The target is a peptidase M23 domain-containing protein from Campylobacterales.

Target sequence: MAPLEDFVVKRKFGNYIDPIYKIKIFNESVILSSNVPNAKVQNVLDGKVIYAKDTAVLEKVVIVENSYGIHTIYAHLSKIAPTIKVGEKIRKGYVIGRVEQDLTFEVTQKNYHIDPLELITVK

Starting binder: QSEREAIEIAERVFQRFLERVENGEDDDLFRFARRNSPAMYNFLVRSLFRKQLRQLRRIPRSEPTRDYIRRRYQRLRRLVDRRRRRRQ

This is the structural model for those sequences.
């Protein structure tokens, strides 16, 4: 299940070389760009909300603790849904919030970075 | 003149980054990430570097100034990476 209904992959997981500075970067997350403005963001795996705040680094962030040591991170949200509360269990499909256009989406398992696209379908 | 201005802008970007890294160690999200996993903390630090790189891309500059900025960025990344490994 994807966190956005209609999107393209703006930045993929893995190695990237900046064309201006020729700097090698490893992207531990993806950026999904919605084709619909102010799109809702959906939880991709059953889990418990363990973080939900406005932050200086990543704007509004929601972090979900999932099974098997998986964590899913939804960042650069424009809004966190008012029904999101730390400590609450949420099912797959539950609305987490909204983005203006771009969602930063990260998946970790224990101490490893996981390609988020392995968990979702790319259209 | 424009090269001097480009270096001054880049140095301000580097300075703001260092301040965020230093202040971020007391930041709620950074503290949360440190408690939960090194991978999560690594994601946050690299997000700061990606933001810094976006800011640097917008600076008009010549090839020598671009090389200077690249070297400063890479030195900074190595320094921060060593700090993260030591803290773990």
């Amino acid at each position: 299940m994807a966190p956005l209904e209609d999107f393209v992959v703006k930045r993929k997981f893995g190695n990237y070389i900046d064309p201006i500075y020729k700097i090698k970067i490893f992207n531990e997350s993806v950026i999904l760009s919605s084709n619909v403005p102010n799109a809702k963001v959906q939880n991709v795996l059953d889990g418990k909300v363990i973080y939900a705040k406005d932050t200086a680094v990543l704007e509004k962030v929601v972090i979900v603790e999932n099974s098997y040591g998986i964590h899913t991170i939804y960042a650069h949200l424009s809004k966190i849904a008012p029904t999101i509360k730390v400590g609450e269990k949420i099912r797959k499909g539950y609305v987490i919030g909204r983005v203006e256009q771009d969602l930063t989406f990260e998946v970790t398992q224990k101490n490893y970075h996981i390609d988020p696209l392995e968990l979702i379908t790319v259209k | 003149q424009s090269e001097r201005e480009a270096i001054e802008i880049a140095e301000r970007v580097f300075q703001r980054f260092l301040e965020r890294v230093e202040n971020g160690e007391d930041d709620d999200l950074f503290r949360f990430a440190r408690r939960n996993s090194p991978a999560m903390y690594n994601f946050l630090v690299r997000s700061l570097f990606r933001k810094q790189l976006r800011q640097l891309r917008r600076i008009p500059r010549s090839e020598p100034t671009r090389d200077y900025i690249r070297r400063r960025y890479q030195r900074l990344r190595r320094l921060v990476d060593r700090r993260r490994r030591r803290r773990q």

All structures and binding outcomes here are computed predictions, not laboratory measurements.

## Mutant 1

Q: What does Phe30Pro/Leu53Glu do to the starting binder, the first incumbent?

A: Computed binding goes down sharply, and the model cannot place the binder reliably. Phe30 in helix 2 originally rests on target Val57, and Leu53 in helix 3 on target Asp18, Tyr21 and Ile25. Proline may disrupt the helix, while glutamate brings a negative charge toward Asp18.

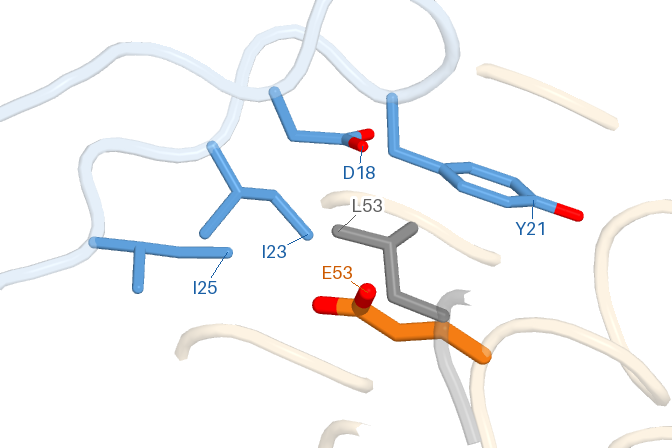
Leu53Glu with target Asp18, Tyr21, Ile23 and Ile25; in the close-ups, old side chains are gray, new ones orange and target residues blue. Each close-up shows one of several predicted models, with close polar atoms joined by dashes; the text goes by what most predictions agree on, which may be fewer bonds.

## Mutant 2

Q: How does Phe32Gly/Phe43Ser/Leu56Ile fare?

A: It is predicted to bind worse. In helix 2, Gly32 gives up phenylalanine's hold on target Ile50, Tyr51 and Ile63. In helix 3, Phe43 spans target Ser29, Leu58, Ile73, Thr104 and Glu106, whereas serine only meets target Glu28 and hydrogen-bonds to Glu106. Ile56 retains leucine's contacts with target Tyr21, so the missing rings are the likelier cause.

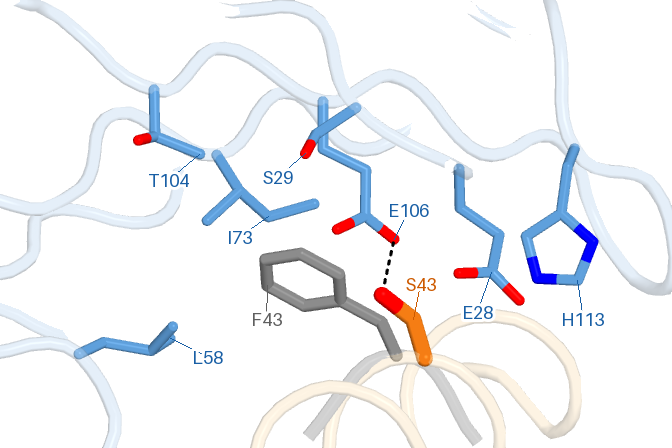
Phe43Ser with target residues including Leu58, Ile73 and Glu106.

## Mutant 3

Q: What follows from Phe43Gln/Arg57Trp/Tyr73Leu?

A: Computed binding goes down. Gln43 reaches target Glu28 and Glu106 but leaves the hydrophobic Leu58 and Ile73. Further along helix 3, Trp57 replaces a salt bridge to target Asp18 with a hydrogen bond and lies against Ile20 and Tyr21. Leu73 in helix 4 keeps target Ile23 and adds Tyr21. The added packing apparently does not cover the losses.

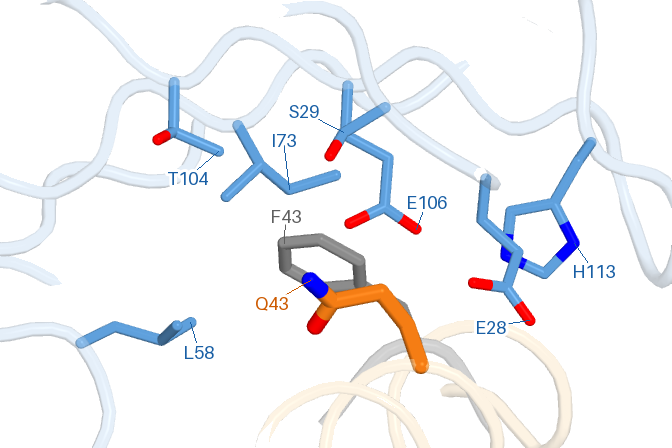
Phe43Gln with target residues including Glu28, Leu58 and Glu106.

## Mutant 4

Q: And Phe43Gln paired with Leu48Ile?

A: This too is predicted to bind worse. Gln43 again forfeits the ring's hydrophobic contacts, and Ile48, also in helix 3, loses leucine's contact with target Val57. The recurring pattern suggests that position 43 needs nonpolar bulk, although it never changes alone.

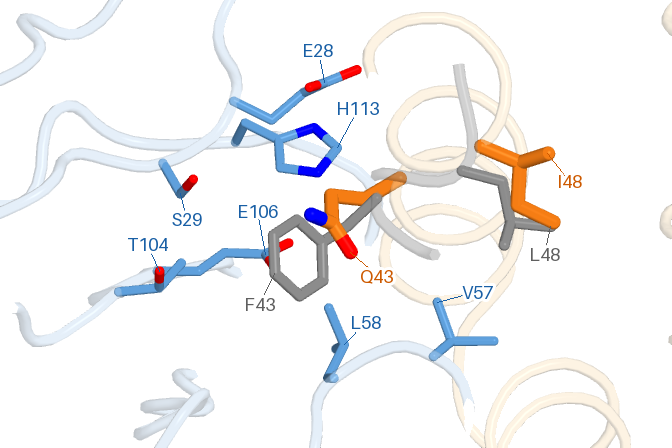
Phe43Gln/Leu48Ile with target residues including Val57, Leu58 and Glu106.

## Mutant 5

Q: What is the effect of Arg16Asp/Asp28Glu/Pro38Ala?

A: Computed binding goes up, making this the incumbent. In helix 2, binder Glu28 keeps aspartate's hydrogen bond to target Tyr51 and salt bridge to Lys53, and its longer chain also leans on Tyr51. In helix 3, Ala38 trades proline's packing against target Asn111 for a backbone hydrogen bond, perhaps using the amide hydrogen that proline lacks. Position 16 in helix 1 makes no lasting target contact either way. The credit cannot be divided among the mutations.

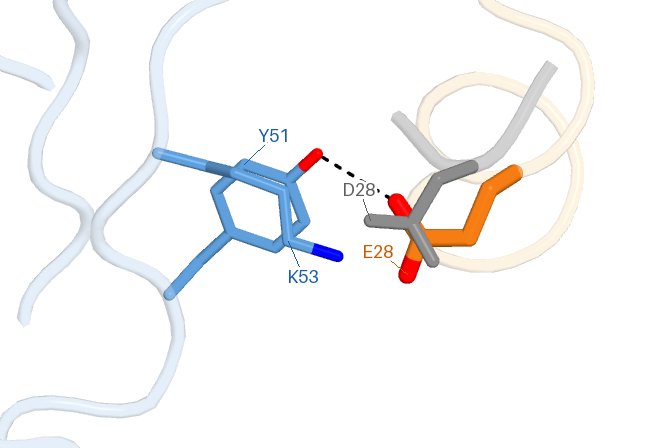
Asp28Glu with target Tyr51 and Lys53.

## Mutant 6

Q: How does Phe30Leu/Leu44Ala/Arg50Asp compare with the new incumbent?

A: It is predicted to bind much worse. Leu30 loses a faint contact with target Val57, and Ala44 in helix 3 leaves target Leu58, only grazing Val57. Arg50, in the same helix, forms a salt bridge with target Glu28 despite lying near the positive Arg11. Aspartate pairs with Arg11 instead, a sensible charge match that does not rescue the mutant.

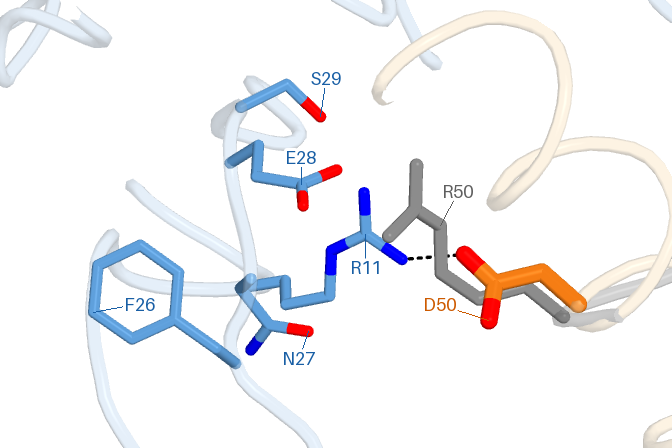
Arg50Asp with target residues including Arg11 and Glu28.

## Mutant 7

Q: What happens with Phe32Gln/Arg70Tyr/Tyr73Glu?

A: Computed binding goes down steeply, leaving no trustworthy model of the complex. In the incumbent, Phe32 covers target Ile50, Tyr51 and Ile63, while in helix 4 Arg70 lies along target Tyr21 and Ile23, and Tyr73 against Ile23. Glutamine and glutamate probably suit these greasy surfaces poorly.

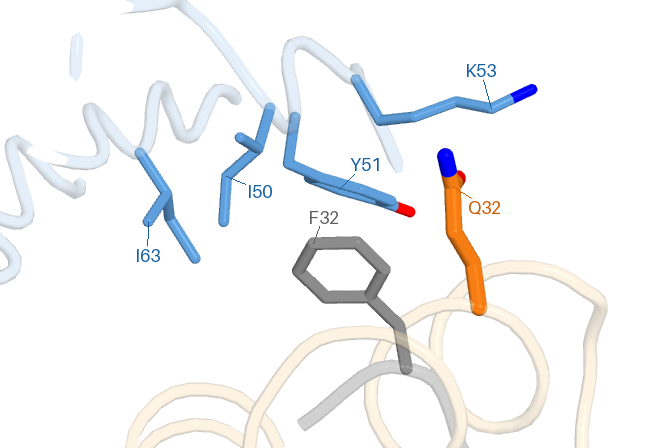
Phe32Gln with target Ile50, Tyr51, Lys53 and Ile63.

## Mutant 8

Q: What does Phe30Leu/Leu44Ala do with Arg50 left in place?

A: It is predicted to bind worse, though less severely than mutant 6. Neither new side chain holds on to the target, so their contacts with Val57 and Leu58 go, although binder Ser47 now meets Leu58. Because Arg50Asp is the only difference between the two mutants, it appears to carry a cost of its own.

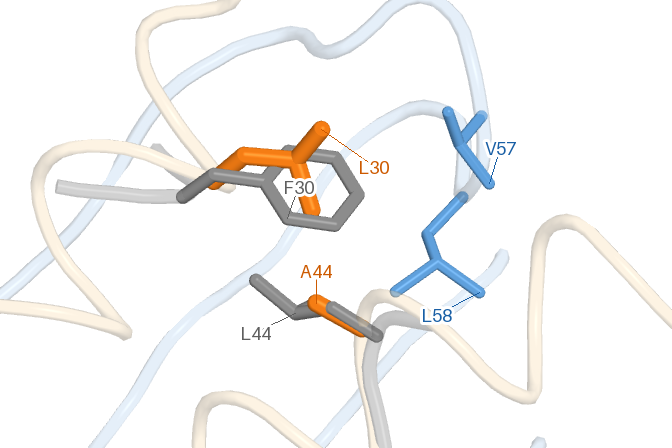
Phe30Leu/Leu44Ala with target Val57 and Leu58.

## Mutant 9

Q: Where does Glu28Gln/Met40Tyr/Ile59Leu lead?

A: Computed binding goes far down, and the binder's placement becomes uncertain. Glutamine removes the charge that pairs with target Lys53. Met40 in helix 3 nestles against target Ile63 and His71, where a rigid tyrosine may not fit. Ile59, in a binder loop, has no persistent target contact to lose.

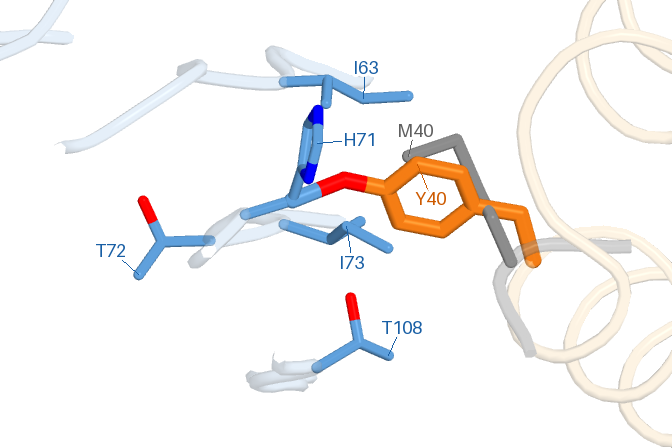
Met40Tyr with target residues including Ile63, His71 and Ile73.

## Mutant 10

Q: What about Phe30Ile/Leu44Met/Arg50Glu?

A: The mutant is predicted to bind far worse. Ile30 no longer reaches target Val57, while Met44 keeps target Leu58 and adds Ile73. Glu50 loses the salt bridge to target Glu28 and merely brushes Ile25, although binder Arg46 now pairs with Glu28. Together with mutant 6, this suggests that an acid is unwelcome at position 50.

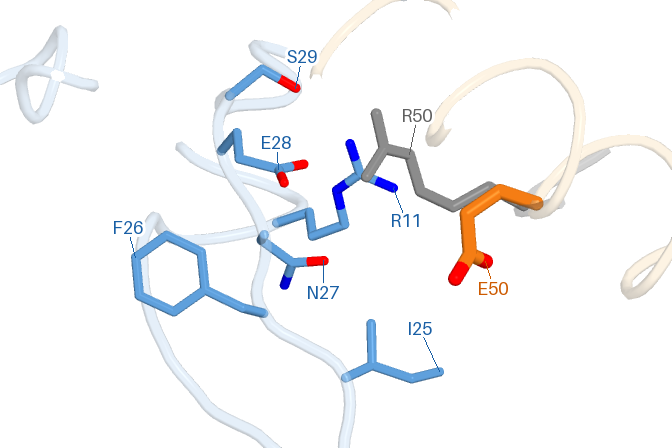
Arg50Glu with target residues including Arg11, Ile25 and Glu28.

## Mutant 11

Q: What comes of Lys51Arg/Leu56Met, both in helix 3?

A: Computed binding goes down by a large margin. Arg51 preserves lysine's hydrogen bond to the backbone of target Ala56. Met56 keeps its backbone hydrogen bond to target Tyr21 but loses leucine's packing there. Nearby, binder Leu53 and Arg57 let go of target Asp18, and Arg57 of Ile20, suggesting that this end of the helix loosens.

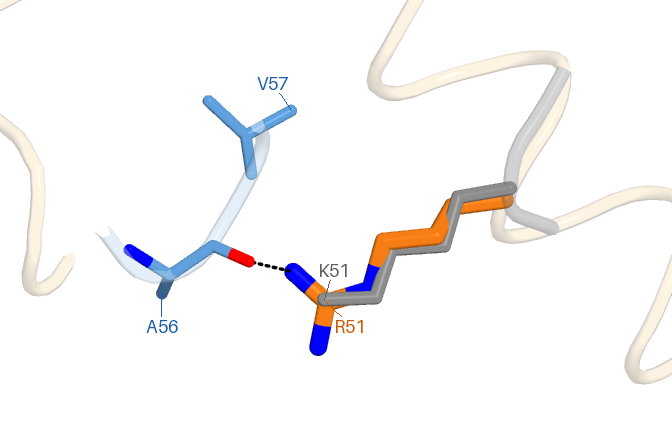
Lys51Arg with target Ala56 and Val57.

## Mutant 12

Q: How does Leu56Met do alongside Tyr68Arg?

A: It is predicted to bind worse. This time Met56 retains both packing and hydrogen bonding with target Tyr21, and position 68 in helix 4 engages the target neither before nor after. Binder Leu53 again loses target Asp18, hinting that methionine unsettles its neighbors, but the contacts explain little else.

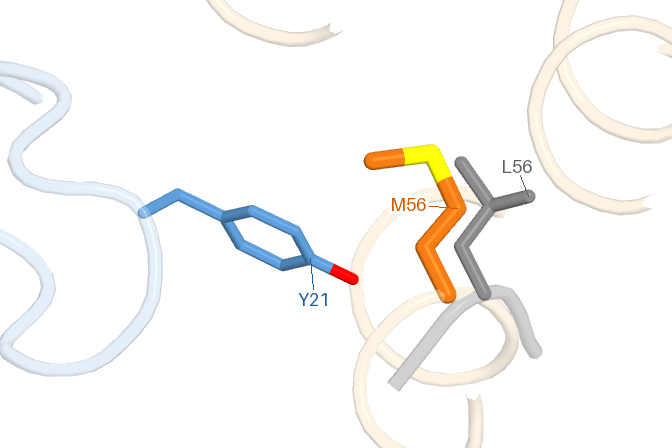
Leu56Met with target Tyr21.

## Mutant 13

Q: What is the result of Phe43Leu/Arg46Leu?

A: Computed binding goes down heavily, and no dependable binding arrangement emerges. Leucine is hydrophobic but may be too small to span target Leu58, Ile73, Thr104 and Glu106 as Phe43 does. The other mutation removes a positive helix 3 side chain lying against target Glu28. Either could be responsible.

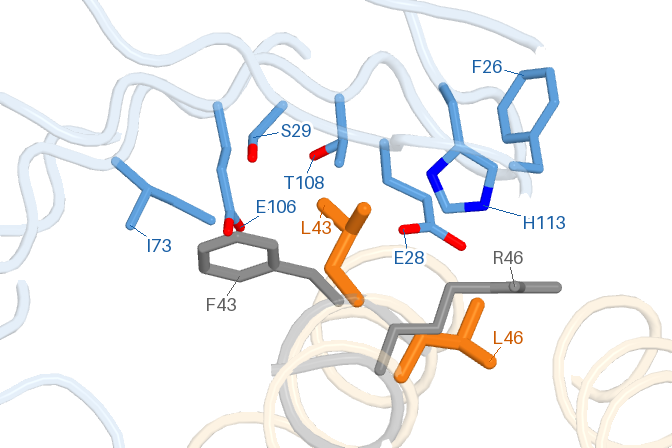
Phe43Leu/Arg46Leu with target residues including Glu28, Ile73 and Glu106.

## Mutant 14

Q: What does Leu29Phe/Asn36Gln change?

A: It is predicted to bind better and becomes the incumbent, retaining the mutations of mutant 5. In helix 2, Leu29 touches target Tyr51 and Thr55, and phenylalanine extends that reach to Val57, Leu58 and Val61. Gln36, like asparagine, only skims target Ile50 and His71. Binder Phe32 loses target Ile63 and Leu44 loses Leu58, while Ala39 gains a backbone hydrogen bond to target Asn111. Fuller coverage of the hydrophobic patch by Phe29 is the likeliest explanation, though it is not tested alone.

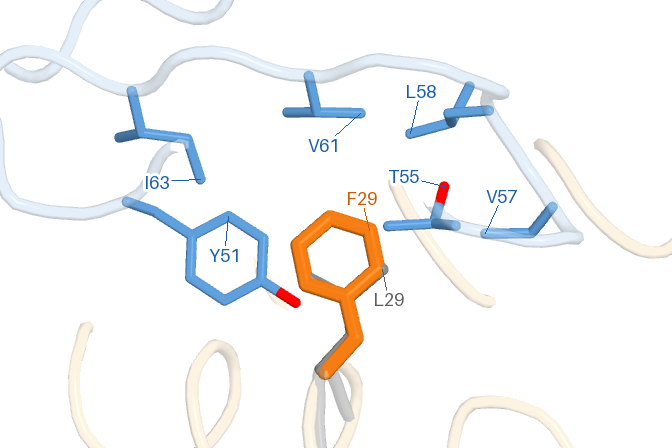
Leu29Phe with target residues including Tyr51, Val57, Leu58 and Val61.

## Mutant 15

Q: How does Arg46Lys/Arg77Gln fare against this incumbent?

A: Computed binding goes down markedly. Lys46 still lies against target Glu28, and Gln77 in helix 4 remains marginal, grazing target Ile23 and now Lys24. These local changes hardly explain the drop. Farther away, binder loop residues Glu25 and Asp26 lose contacts with target Thr55 and Ala56, which may matter more.

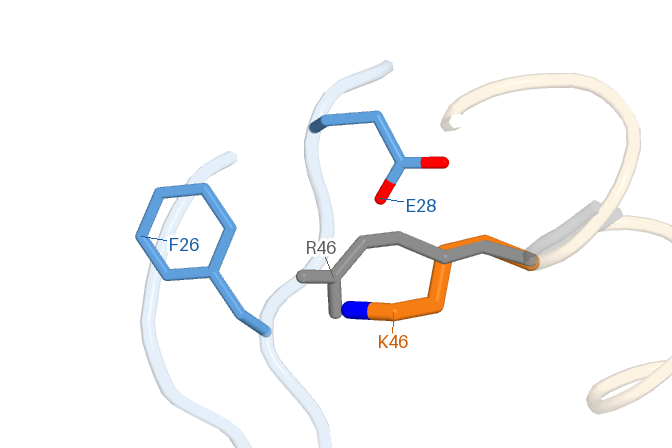
Arg46Lys with target Phe26 and Glu28.

## Mutant 16

Q: What happens with Phe30Leu/Gln74Leu?

A: The pair is predicted to bind much worse. Position 30 now has no stable target contact with either side chain, and position 74 in helix 4 only brushes target Ile23 before and after. The binder's Glu25 and Asp26 again lose packing with target Thr55 and Ala56. Every mutant replacing Phe30 fares poorly, so its ring may support the binder's own shape.

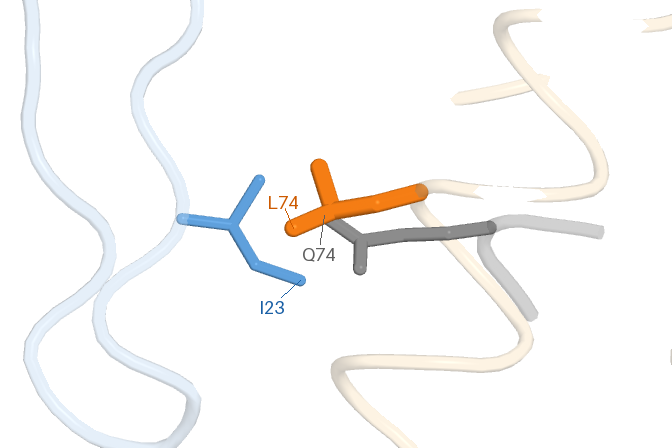
Gln74Leu with target Ile23.

## Mutant 17

Q: What is the outcome of Ala38Arg/Leu48Phe/Gln74Leu?

A: Computed binding goes down. Arg38 keeps the backbone hydrogen bond to target Asn111, Phe48 rests on target Val57 as leucine does, and Leu74 stays peripheral. The larger side chains find no new partners, and binder Glu25 and Asp26 once more lose contacts with target Thr55 and Ala56, for reasons that are unclear.

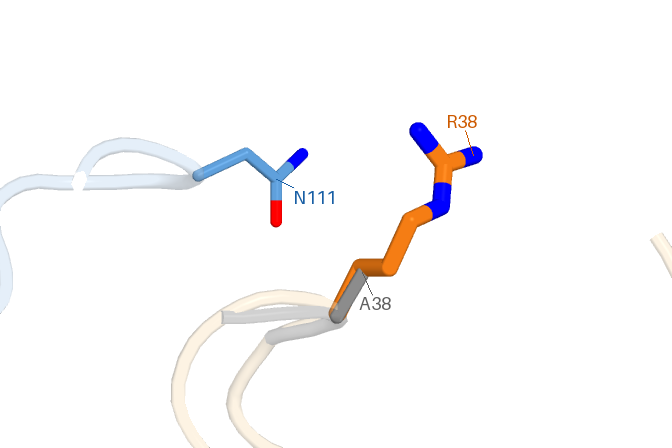
Ala38Arg with target Asn111.

## The overall best

Mutant 14 is the best design, carrying Arg16Asp/Asp28Glu/Leu29Phe/Asn36Gln/Pro38Ala. It is predicted to bind far better than the starting binder, with a confidently modelled interface.

Final binder: QSEREAIEIAERVFQDFLERVENGEDDEFFRFARRQSAAMYNFLVRSLFRKQLRQLRRIPRSEPTRDYIRRRYQRLRRLVDRRRRRRQ

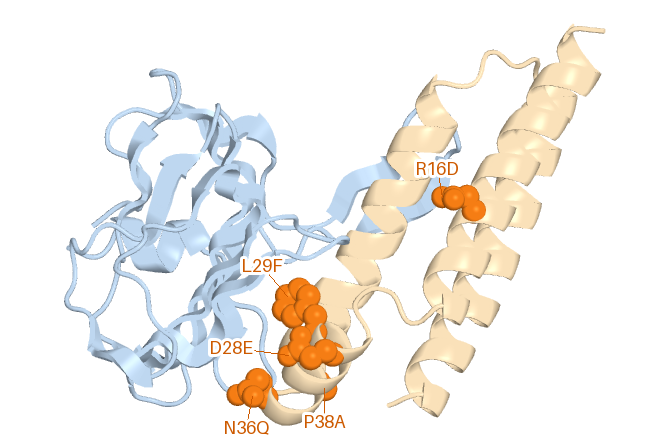
The final complex, with the target pale blue, the binder pale orange and side chains that differ from the start as orange spheres.

## What this target wants

The predictions favor large nonpolar side chains at the center of the interface, although most of the evidence comes from combined mutations. Binder Phe29 covers target Tyr51, Val57, Leu58 and Val61, and Phe32 covers Ile50 and Tyr51. Flexible Met40 fits against target Ile63, His71 and Ile73, while Phe43 stretches from Leu58 and Ile73 to Glu106. Around target Tyr21 and Ile23, the favored binder has leucines at 53 and 56, supported by Arg70 and Tyr73.

At the edges, the predictions favor matched charges: binder Glu28 for target Lys53, Arg46 and Arg50 near target Glu28, and Arg57 for target Asp18. Alanine suffices at binder position 38 for a backbone hydrogen bond to target Asn111. The contacts of binder Glu25 and Asp26 with the target loop around Ala56 also seem worth preserving.

The predictions argue against smaller or polar residues at binder positions 32 and 43, acids at 50, methionine at 56, and replacing Phe30 even though it hardly meets the target. Extra bulk appears useful where it reaches more of the target's hydrophobic surface, and chemically conservative swaps should not be assumed harmless.